# Mutations in an antibody Fv designed against a Peribacillus DUF1871 family protein

Target, a DUF1871 family protein from Peribacillus: MAEDLYSQVQKLLENWDPFEVGADGYETEIAECMQAIYEVDSVEELSAKIINIYEFSFGEVIKIEDAKKIAAEILLLKEQSSCS

Starting Fv (residues labelled VH or VL, each chain numbered sequentially): VH: EVQLVESGAEVKKPGASVKVSCKASGYTSRKQFMHWVRQAPGQRLEWMGWILLDNGTTKYSQKFQDRVTITRDTSASTAYMELSSLRSEDTAIYYCARLPQTKTPSGRLKTGRYFAYWGQGTLVTVSS VL: QSALTQPASVSGSPGQSITISCTGTSSDIGRYDYVSWFQQHPGKAPKLMLYDVSKRPSGVSSRFSGSKSGNTASLTISGLQAEDEADYYCSSYISGFEFVFGGGTKLTVL

Folding the sequences together gives this model.
């Protein structure tokens, strides 16, 4: 039942696919997002990091509302994982 | 094929400024970073900063932020690094360097996290 | 002012294997798998030999290999040749589009 946090976030971000590059195209961004989760605790902070990570790789800015939505989903997974 | 060509060597006096140019060719997208890295004689490589050629956004290392300005000219695919208030310790070879861009299956460009391309280097000598 | 730590020099004889270490912290080498190695001959710009810890660019000999464990990355050169005599630098991506370099290692081929 319980997948580890990395696997859950990886699936979420691969399915998100905001630039339509395919699930395999985000390995580096997913690794960087996993580090960001250890650095911040709020939707605002995590969404800002997500925007920067993806902008560095793809040169495009994700809309703040889309970044906040995915950040909220990630933080929910993080909270569920840390209860053990 | 990616090529980076820098301006010629410079000799400057302490207190002056220097501006080094780097012209890029062989790129298919303007959404690219240009980094600057320097190497003083017998010393390690030091990262100085970057500019995003598309919109001119910059970031500078803390060591250089008070004296470095990186700019670009999109009409010529050229970046510039200007270092002010020169001291003898600024004698170094100044390199421009680029991260690679690879195409994803959808045709989008994705930027790597390594310096694949280097200019030939510009020697700046600061002496009285 | 952070820097990655490399030995100042290493040496080996033709045909031998040598390993150059690059030690950082959990904030750089230990954070991601974005370690690069550069070869620099006198008067030349750095040349990328390895990226992403162990990947070789096209045209780089399979004699060059890389690995990482914790906060230490390693470059191994097998079948050492005279032209391998050069300075070798490691680098690591940190975050925020910033990079850090090692102090460099002079490789002498005897």
């Amino acid at each position: 039942m319980a997948e580890d946090l990395y696997s859950q976030v990886q699936k979420l971000l691969e399915n998100w696919d905001p630039f339509e590059v395919g699930a395999d195209g985000y390995e580096t961004e997913i690794a960087e997002c996993m580090q960001a989760i250890y650095e911040v605790d709020s939707v605002e902070e995590l969404s800002a990091k997500i925007i920067n990570i993806y902008e560095f790789s793809f040169g495009e800015v994700i809309k703040i509302e889309d970044a906040k939505k995915i950040a909220a989903e990630i933080l929910l997974l993080k909270e569920q994982s840390s209860c053990s | 094929e990616v090529q980076l060509v820098e301006s010629g060597a410079e000799v400057k006096k302490p207190g002056a400024s220097v501006k080094v140019s780097c012209k890029a060719s062989g790129y298919t997208s303007r959404k690219q970073f240009m980094h600057w890295v320097r190497q003083a004689p017998g010393q390690r490589l030091e990262w100085m900063g970057w500019i995003l050629l598309d919109n001119g956004t910059t970031k500078y290392s803390q060591k250089f932020q008070d004296r470095v300005t990186i700019t670009r000219d999109t009409s010529a695919s050229t970046a510039y690094m200007e270092l002010s208030s020169l001291r003898s310790e600024d004698t170094a070879i100044y390199y421009c360097a680029r991260l690679p861009q690879t195409k994803t299956p959808s045709g989008r460009l994705k930027t790597g996290r390594y310096f694949a391309y280097w200019g030939q280097g510009t020697l700046v000598t600061v002496s009285s | 002012q952070s820097a990655l730590t490399q030995p100042a020099s290493v040496s080996g004889s033709p045909g031998q294997s040598i390993t150059i270490s690059c030690t950082g912290t959990s904030s750089d080498i230990g954070r991601y798998d974005y370690v690069s190695w550069f070869q620099q001959h006198p008067g030349k710009a750095p040349k990328l030999m390895l990226y992403d810890v162990s990947k070789r660019p096209s045209g780089v000999s399979s004699r060059f290999s890389g690995s990482k464990s914790g906060n230490t990355a390693s470059l191994t050169i097998s079948g050492l040749q005279a032209e391998d005599e050069a300075d070798y630098y490691c680098s690591s991506y940190i975050s925020g589009f910033e990079f850090v370099f090692g102090g460099g290692t002079k490789l002498t081929v005897l």

All structures and outcomes described here were predicted by a model, and none was measured.

## VH P105K and VH K110Y

In CDR-H3, VH Pro105 made no steady contact, while VH Lys110 formed a salt bridge with target Glu29, hydrogen-bonded to Thr28 and the Gly25 backbone, and lay against Phe58. The double mutant ranked far lower, leaving the starting Fv as the working design. The model could not place it reliably. Losing the lysine's interactions was a plausible cause, although the mutations were not separated.

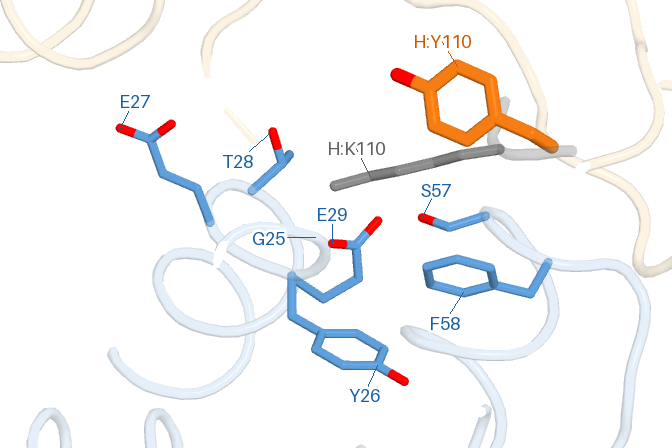
VH K110Y near target Gly25, Thr28, Glu29 and Phe58, with the old side chain gray, the new one orange and target residues blue. Throughout, dashed lines are the polar contacts of just the one model drawn; the text follows the consensus of the predictions, so the two can differ.

## VH R113I

VH Arg113, in CDR-H3, paired with target Glu32, hydrogen-bonded to Ser57 and rested on Phe56. Isoleucine reduced predicted binding. No dependable pose emerged, but a short hydrocarbon side chain presumably could not replace the arginine's polar interactions.

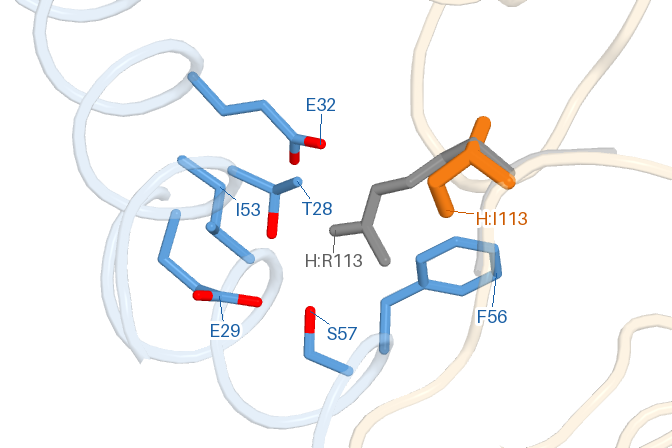
VH R113I, overlaid on the earlier pose, near target Glu32, Phe56 and Ser57.

## VH T111N and VL Y34L

VH Thr111, in CDR-H3, lay against target Ser57, their backbones hydrogen-bonded. VL Tyr34, in CDR-L1, bonded to Glu32 and the Thr28 backbone. This mutant ranked higher and became the working design. VH Asn111 added a hydrogen bond to the Phe56 backbone, VL Leu34 only grazed Thr28, and CDR-H3 gained contact with Asp24. The new amide bond may have helped offset the lost tyrosine contacts.

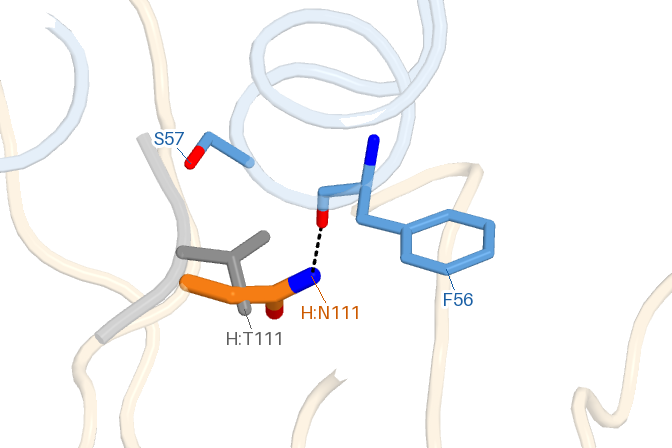
VH T111N beside target Phe56 and Ser57.

## VH T104Y and VL L34Y

VH Thr104, in CDR-H3, hydrogen-bonded to target Asp24, and VL Leu34 scarcely reached Thr28. Predicted binding improved, and both mutations were carried forward. VH Tyr104 lay across Val21 and Gly25, while the restored VL Tyr34 again bonded to Glu32. Both rings probably covered the surface better, though their separate contributions were unresolved.

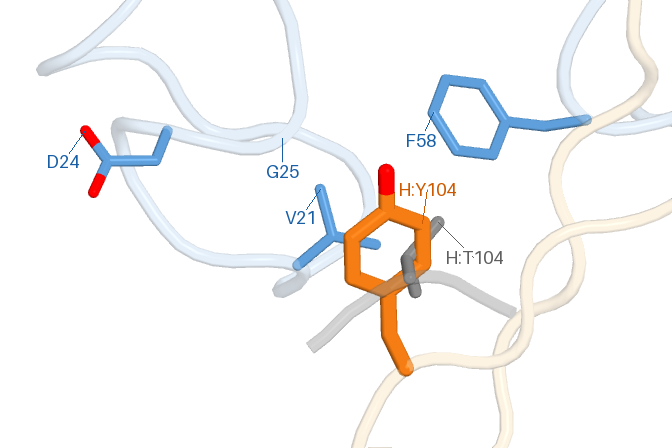
VH T104Y near target Val21, Asp24 and Gly25.

## VH K110I and VH R113M

VH Lys110 and VH Arg113 formed salt bridges with target Glu29 and Glu32, respectively. By the model, the mutant was far less likely to bind. It had no reliable pose, consistent with an acidic helix that needs positively charged partners.

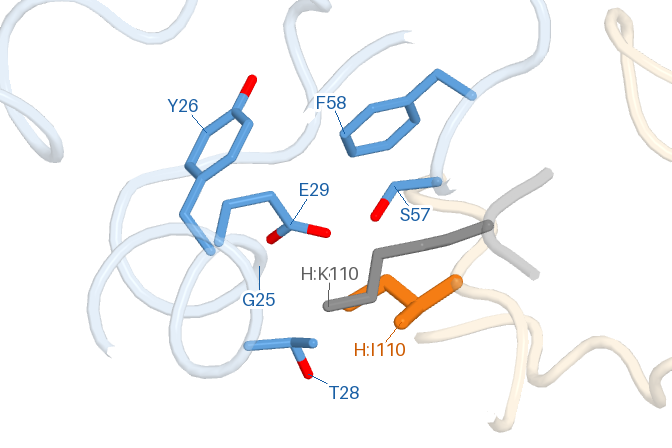
VH K110I, overlaid on the earlier pose, near target Gly25, Glu29 and Phe58.

## VH L52F

VH Leu52, in CDR-H2, touched target Gly59. Predicted binding was essentially unchanged, and leucine was retained. Phenylalanine met the same glycine, suggesting that extra bulk had little to engage.

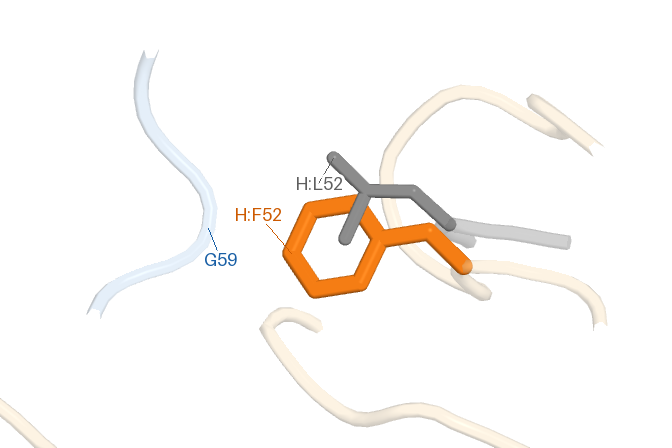
VH L52F beside target Gly59.

## VH Y104T and VH R108P

VH Tyr104 covered target Val21 and Gly25. VH Arg108, also in CDR-H3, paired with Glu60, bonded to the Phe19 backbone and lay along Phe19 and Val21. The mutant ranked lower. Both new residues contacted only Val21, so the lost ring, the lost charge or a proline-constrained loop could each have contributed.

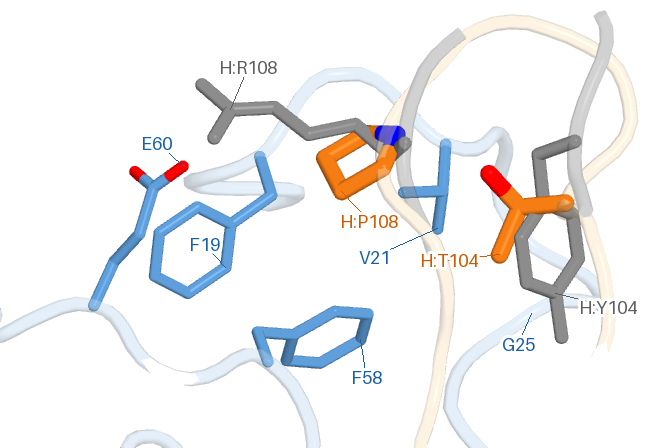
VH R108P and VH Y104T near target Phe19, Val21, Gly25 and Glu60.

## VH R108P and VL Y34S

VH Arg108 linked target Phe19, Val21 and Glu60, while VL Tyr34 engaged Thr28 and Glu32. Together the mutations were predicted to impair binding. The pose shifted, with VH Pro108 against Phe19 and Phe58 and VL Ser34 just brushing Thr28. Nonpolar contact apparently did not compensate for the bonds lost to Glu60 and Glu32.

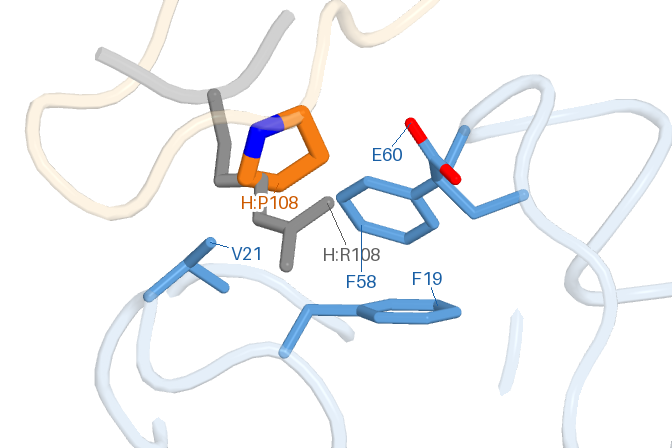
VH R108P near target Phe19, Val21, Phe58 and Glu60.

## VL I94N

VL Ile94, in CDR-L3, had no steady contact with the target. The mutant ranked higher and was adopted as the working design. Asparagine made no steady contact either, so direct interactions did not explain the gain. The effect may have been indirect: VL Phe97 reached Ile53, VH Asn111 gained a bond to the Ser57 backbone, and VL Arg31 no longer sat near the like-charged Lys49.

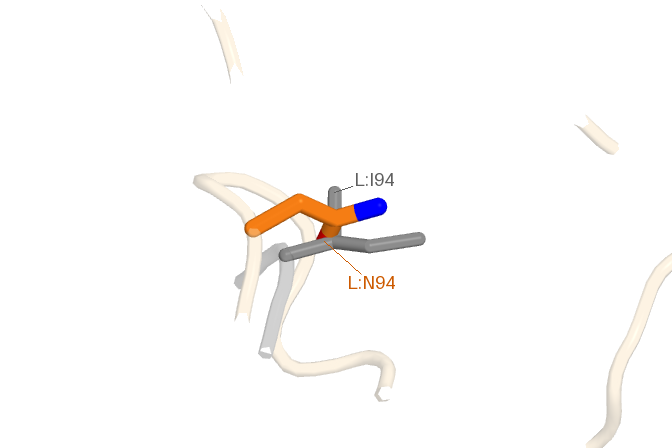
VL I94N, with no target residue close enough to be drawn.

## VH Y104T and VL F97P

VH Tyr104 rested on target Val21 and Gly25, and VL Phe97, in CDR-L3, on Asn52 and Ile53. Predicted binding was reduced. VH Thr104 bonded to Asp24, but VL Pro97 made no steady contact, and CDR-H3 lost bonds to the backbone of Phe19, Glu20 and Gly25. The rings may have helped position the loops as well as covering the target.

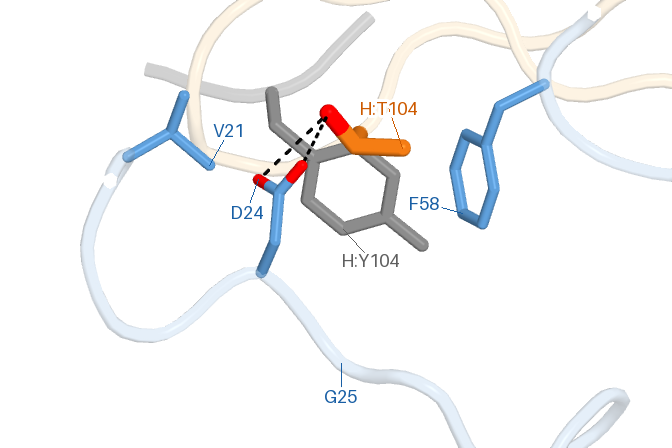
VH Y104T near target Val21, Asp24 and Gly25.

## VH N111D

The VH Asn111 side chain hydrogen-bonded to the backbone of target Phe56 and Ser57. With aspartate, the design ranked lower. Only the bond between its own backbone and that of Ser57 survived, probably because a carboxylate, unlike an amide, cannot donate hydrogen bonds to carbonyl oxygens.

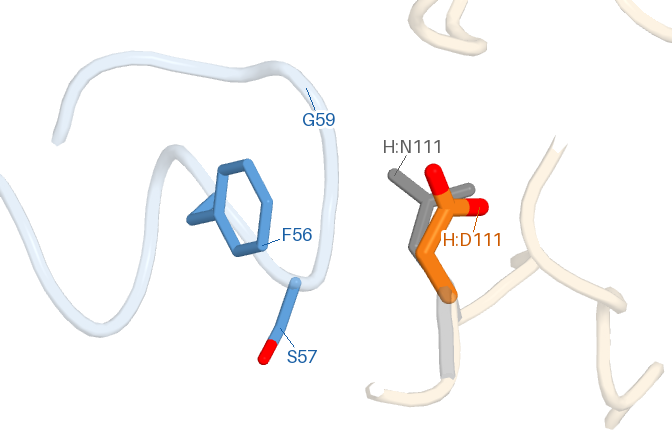
VH N111D near target Phe56, Ser57 and Gly59.

## VH K110N and VL F97H

VH Lys110 engaged target Gly25, Glu29, Ser57 and Phe58, and VL Phe97 touched Asn52 and Ile53. Predicted binding fell sharply. VL His97 kept the ring's contacts, whereas VH Asn110 merely skimmed Ser57. This pointed to the missing lysine, without isolating it.

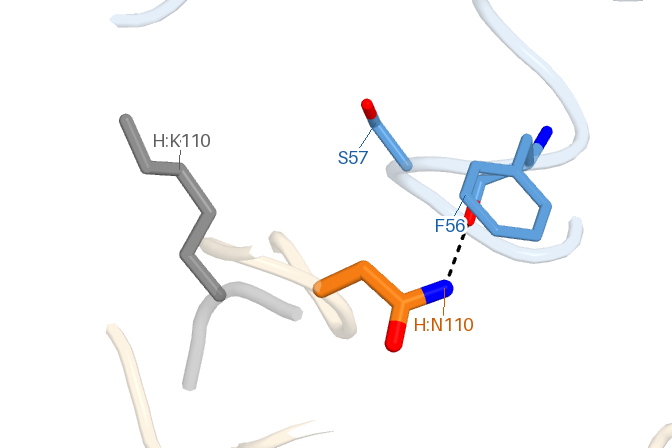
VH K110N near target Phe56 and Ser57, with the earlier binder overlaid on the new pose.

## VH K110A

VH Lys110, the partner of target Glu29 and the Gly25 backbone, was replaced alone. The model rated the mutant less likely to bind. Alanine retained contact with Phe58 but none of the polar bonds, suggesting that the lysine's reach and charge mattered.

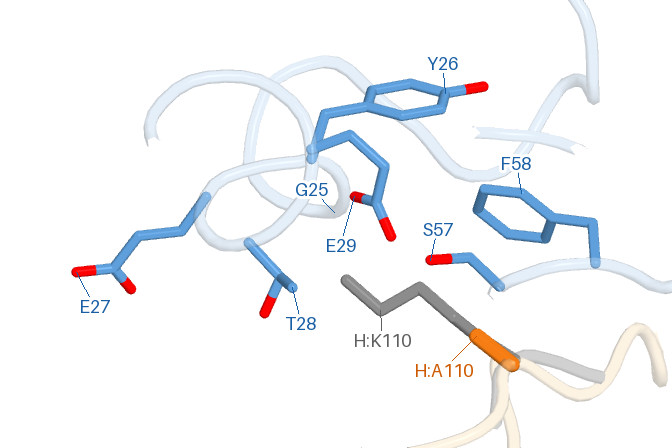
VH K110A near target Gly25, Glu29 and Phe58.

## VH N55T and VH S106Y

VH Asn55, in CDR-H2, had no steady contact, and VH Ser106, in CDR-H3, bonded to the backbone of target Glu20. The mutant ranked about level with the working design and was not kept. VH Thr55 remained unengaged and VH Tyr106 only grazed Glu20, so the serine's bond appeared dispensable.

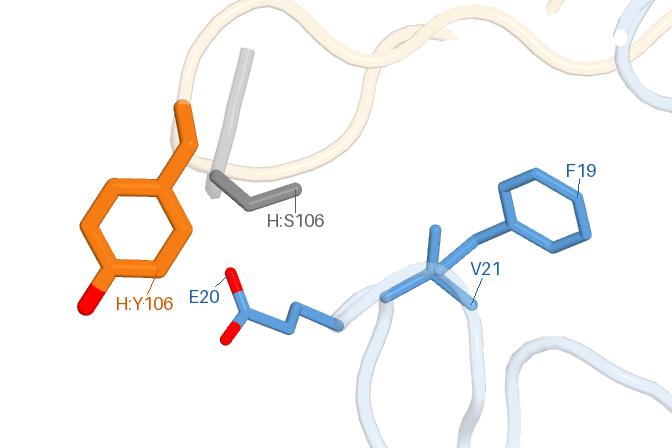
VH S106Y near target Phe19, Glu20 and Val21.

## VH R113M and VL Y32H

VH Arg113 paired with target Glu32 and bonded to Ser57, while VL Tyr32, in CDR-L1, lay against Glu32 and Gln35. The pair was predicted to impair binding severely. VH Met113 touched Phe56 and Ser57 without polar bonds, VL His32 hardly reached Glu32, and VL Tyr34 lost its bond to that glutamate. Stripping Glu32 of these partners was the likely cost.

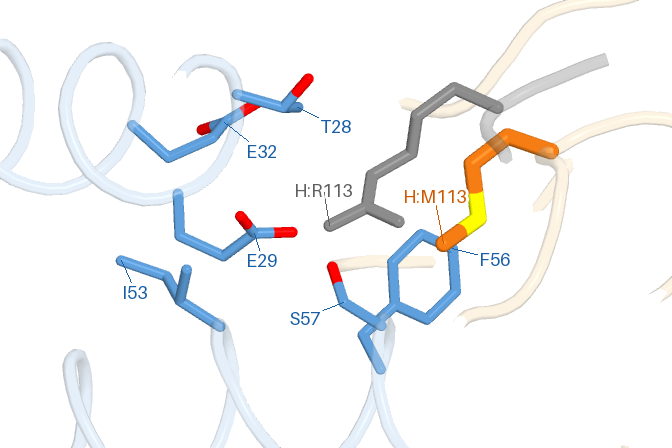
VH R113M near target Glu32, Phe56 and Ser57.

## VH R108I and VH N111T

VH Arg108 bonded to target Glu60 and the Phe19 backbone, and VH Asn111 to the backbone of Phe56 and Ser57. This combination ranked lower. VH Ile108 nestled against Phe19, Val21 and Phe58 without polar bonds, and VH Thr111 held Ser57 but not Phe56. Either loss could have accounted for the decline.

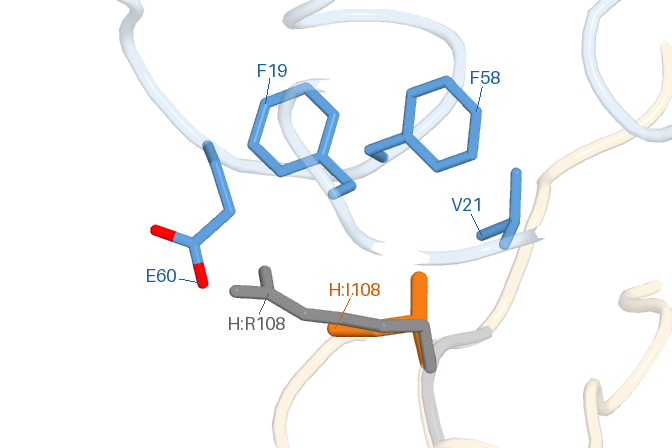
VH R108I near target Phe19, Val21, Phe58 and Glu60.

## VH S106N

VH Ser106 hydrogen-bonded to the backbone of target Glu20. Asparagine left predicted binding about the same, and serine stayed. The amide also bonded to the Phe19 backbone, while VH Lys31 lost its salt bridge to Glu60. These changes may have cancelled, or the position may matter little.

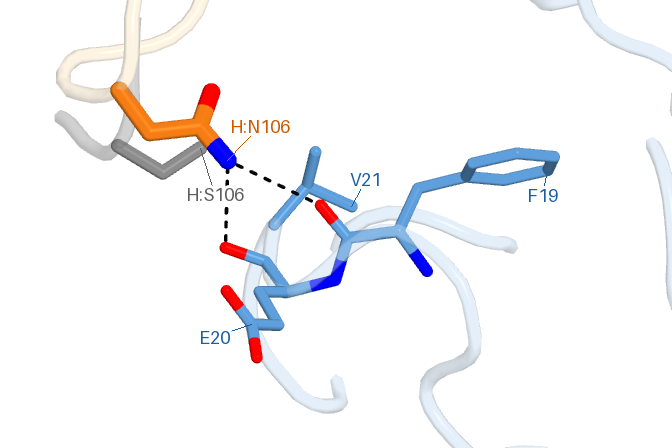
VH S106N near target Phe19, Glu20 and Val21.

## VH Y104L and VL Y93E

VH Tyr104 covered target Val21 and Gly25, and VL Tyr93, in CDR-L3, leaned on Phe56. The mutant ranked far lower. VH Leu104 kept only Val21, while VL Glu93 still touched Phe56 but brought negative charge close to Glu32. Repulsion probably compounded the loss of aromatic surface.

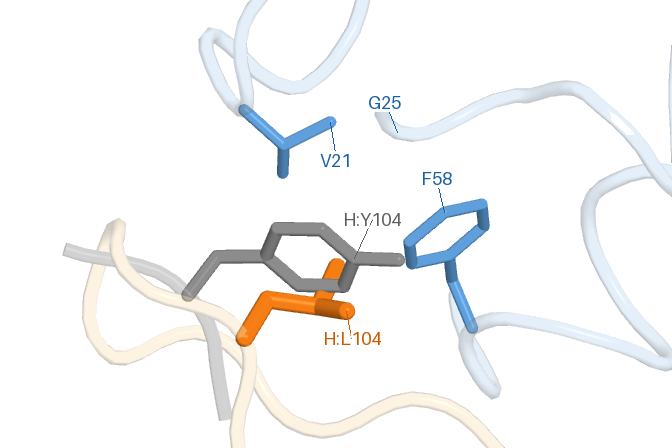
VH Y104L near target Val21, Gly25 and Phe58.

## VH T104Y, VH T111N and VL I94N together

The best design overall carried these mutations, with VL Tyr34 restored. It ranked far higher than the starting Fv, and its interface was predicted with confidence.

Final Fv: VH: EVQLVESGAEVKKPGASVKVSCKASGYTSRKQFMHWVRQAPGQRLEWMGWILLDNGTTKYSQKFQDRVTITRDTSASTAYMELSSLRSEDTAIYYCARLPQTKYPSGRLKNGRYFAYWGQGTLVTVSS VL: QSALTQPASVSGSPGQSITISCTGTSSDIGRYDYVSWFQQHPGKAPKLMLYDVSKRPSGVSSRFSGSKSGNTASLTISGLQAEDEADYYCSSYNSGFEFVFGGGTKLTVL

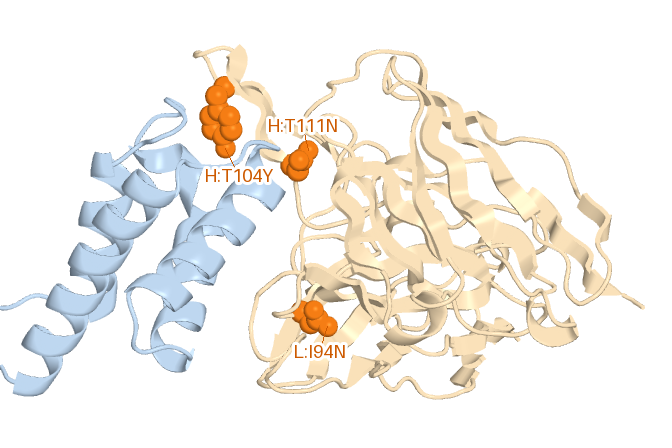
The final complex, with the target pale blue, the binder pale orange and side chains that differ from the start as orange spheres.

The predictions favored long, positively charged CDR-H3 side chains facing the target's glutamates: VH Lys110 at Glu29, VH Arg113 at Glu32 and, on the evidence of double mutants only, VH Arg108 at Glu60. They also favored an amide at VH 111 to bond with the backbone of Phe56 and Ser57.

Aromatic residues completed the preferred interface, although they were changed only alongside other mutations: VH Tyr104 over Val21 and Gly25, VL Tyr32 and VL Tyr34 around Glu32, VL Tyr93 on Phe56, and VL Phe97 on Asn52 and Ile53. Asparagine was preferred at VL 94 without a direct contact, and VH 52, 55 and 106 tolerated the substitutions tried. The model disfavored exchanging the CDR-H3 salt bridges for neutral contacts, and it disfavored designs that placed a carboxylate near Glu32 or against the backbone of Phe56 and Ser57.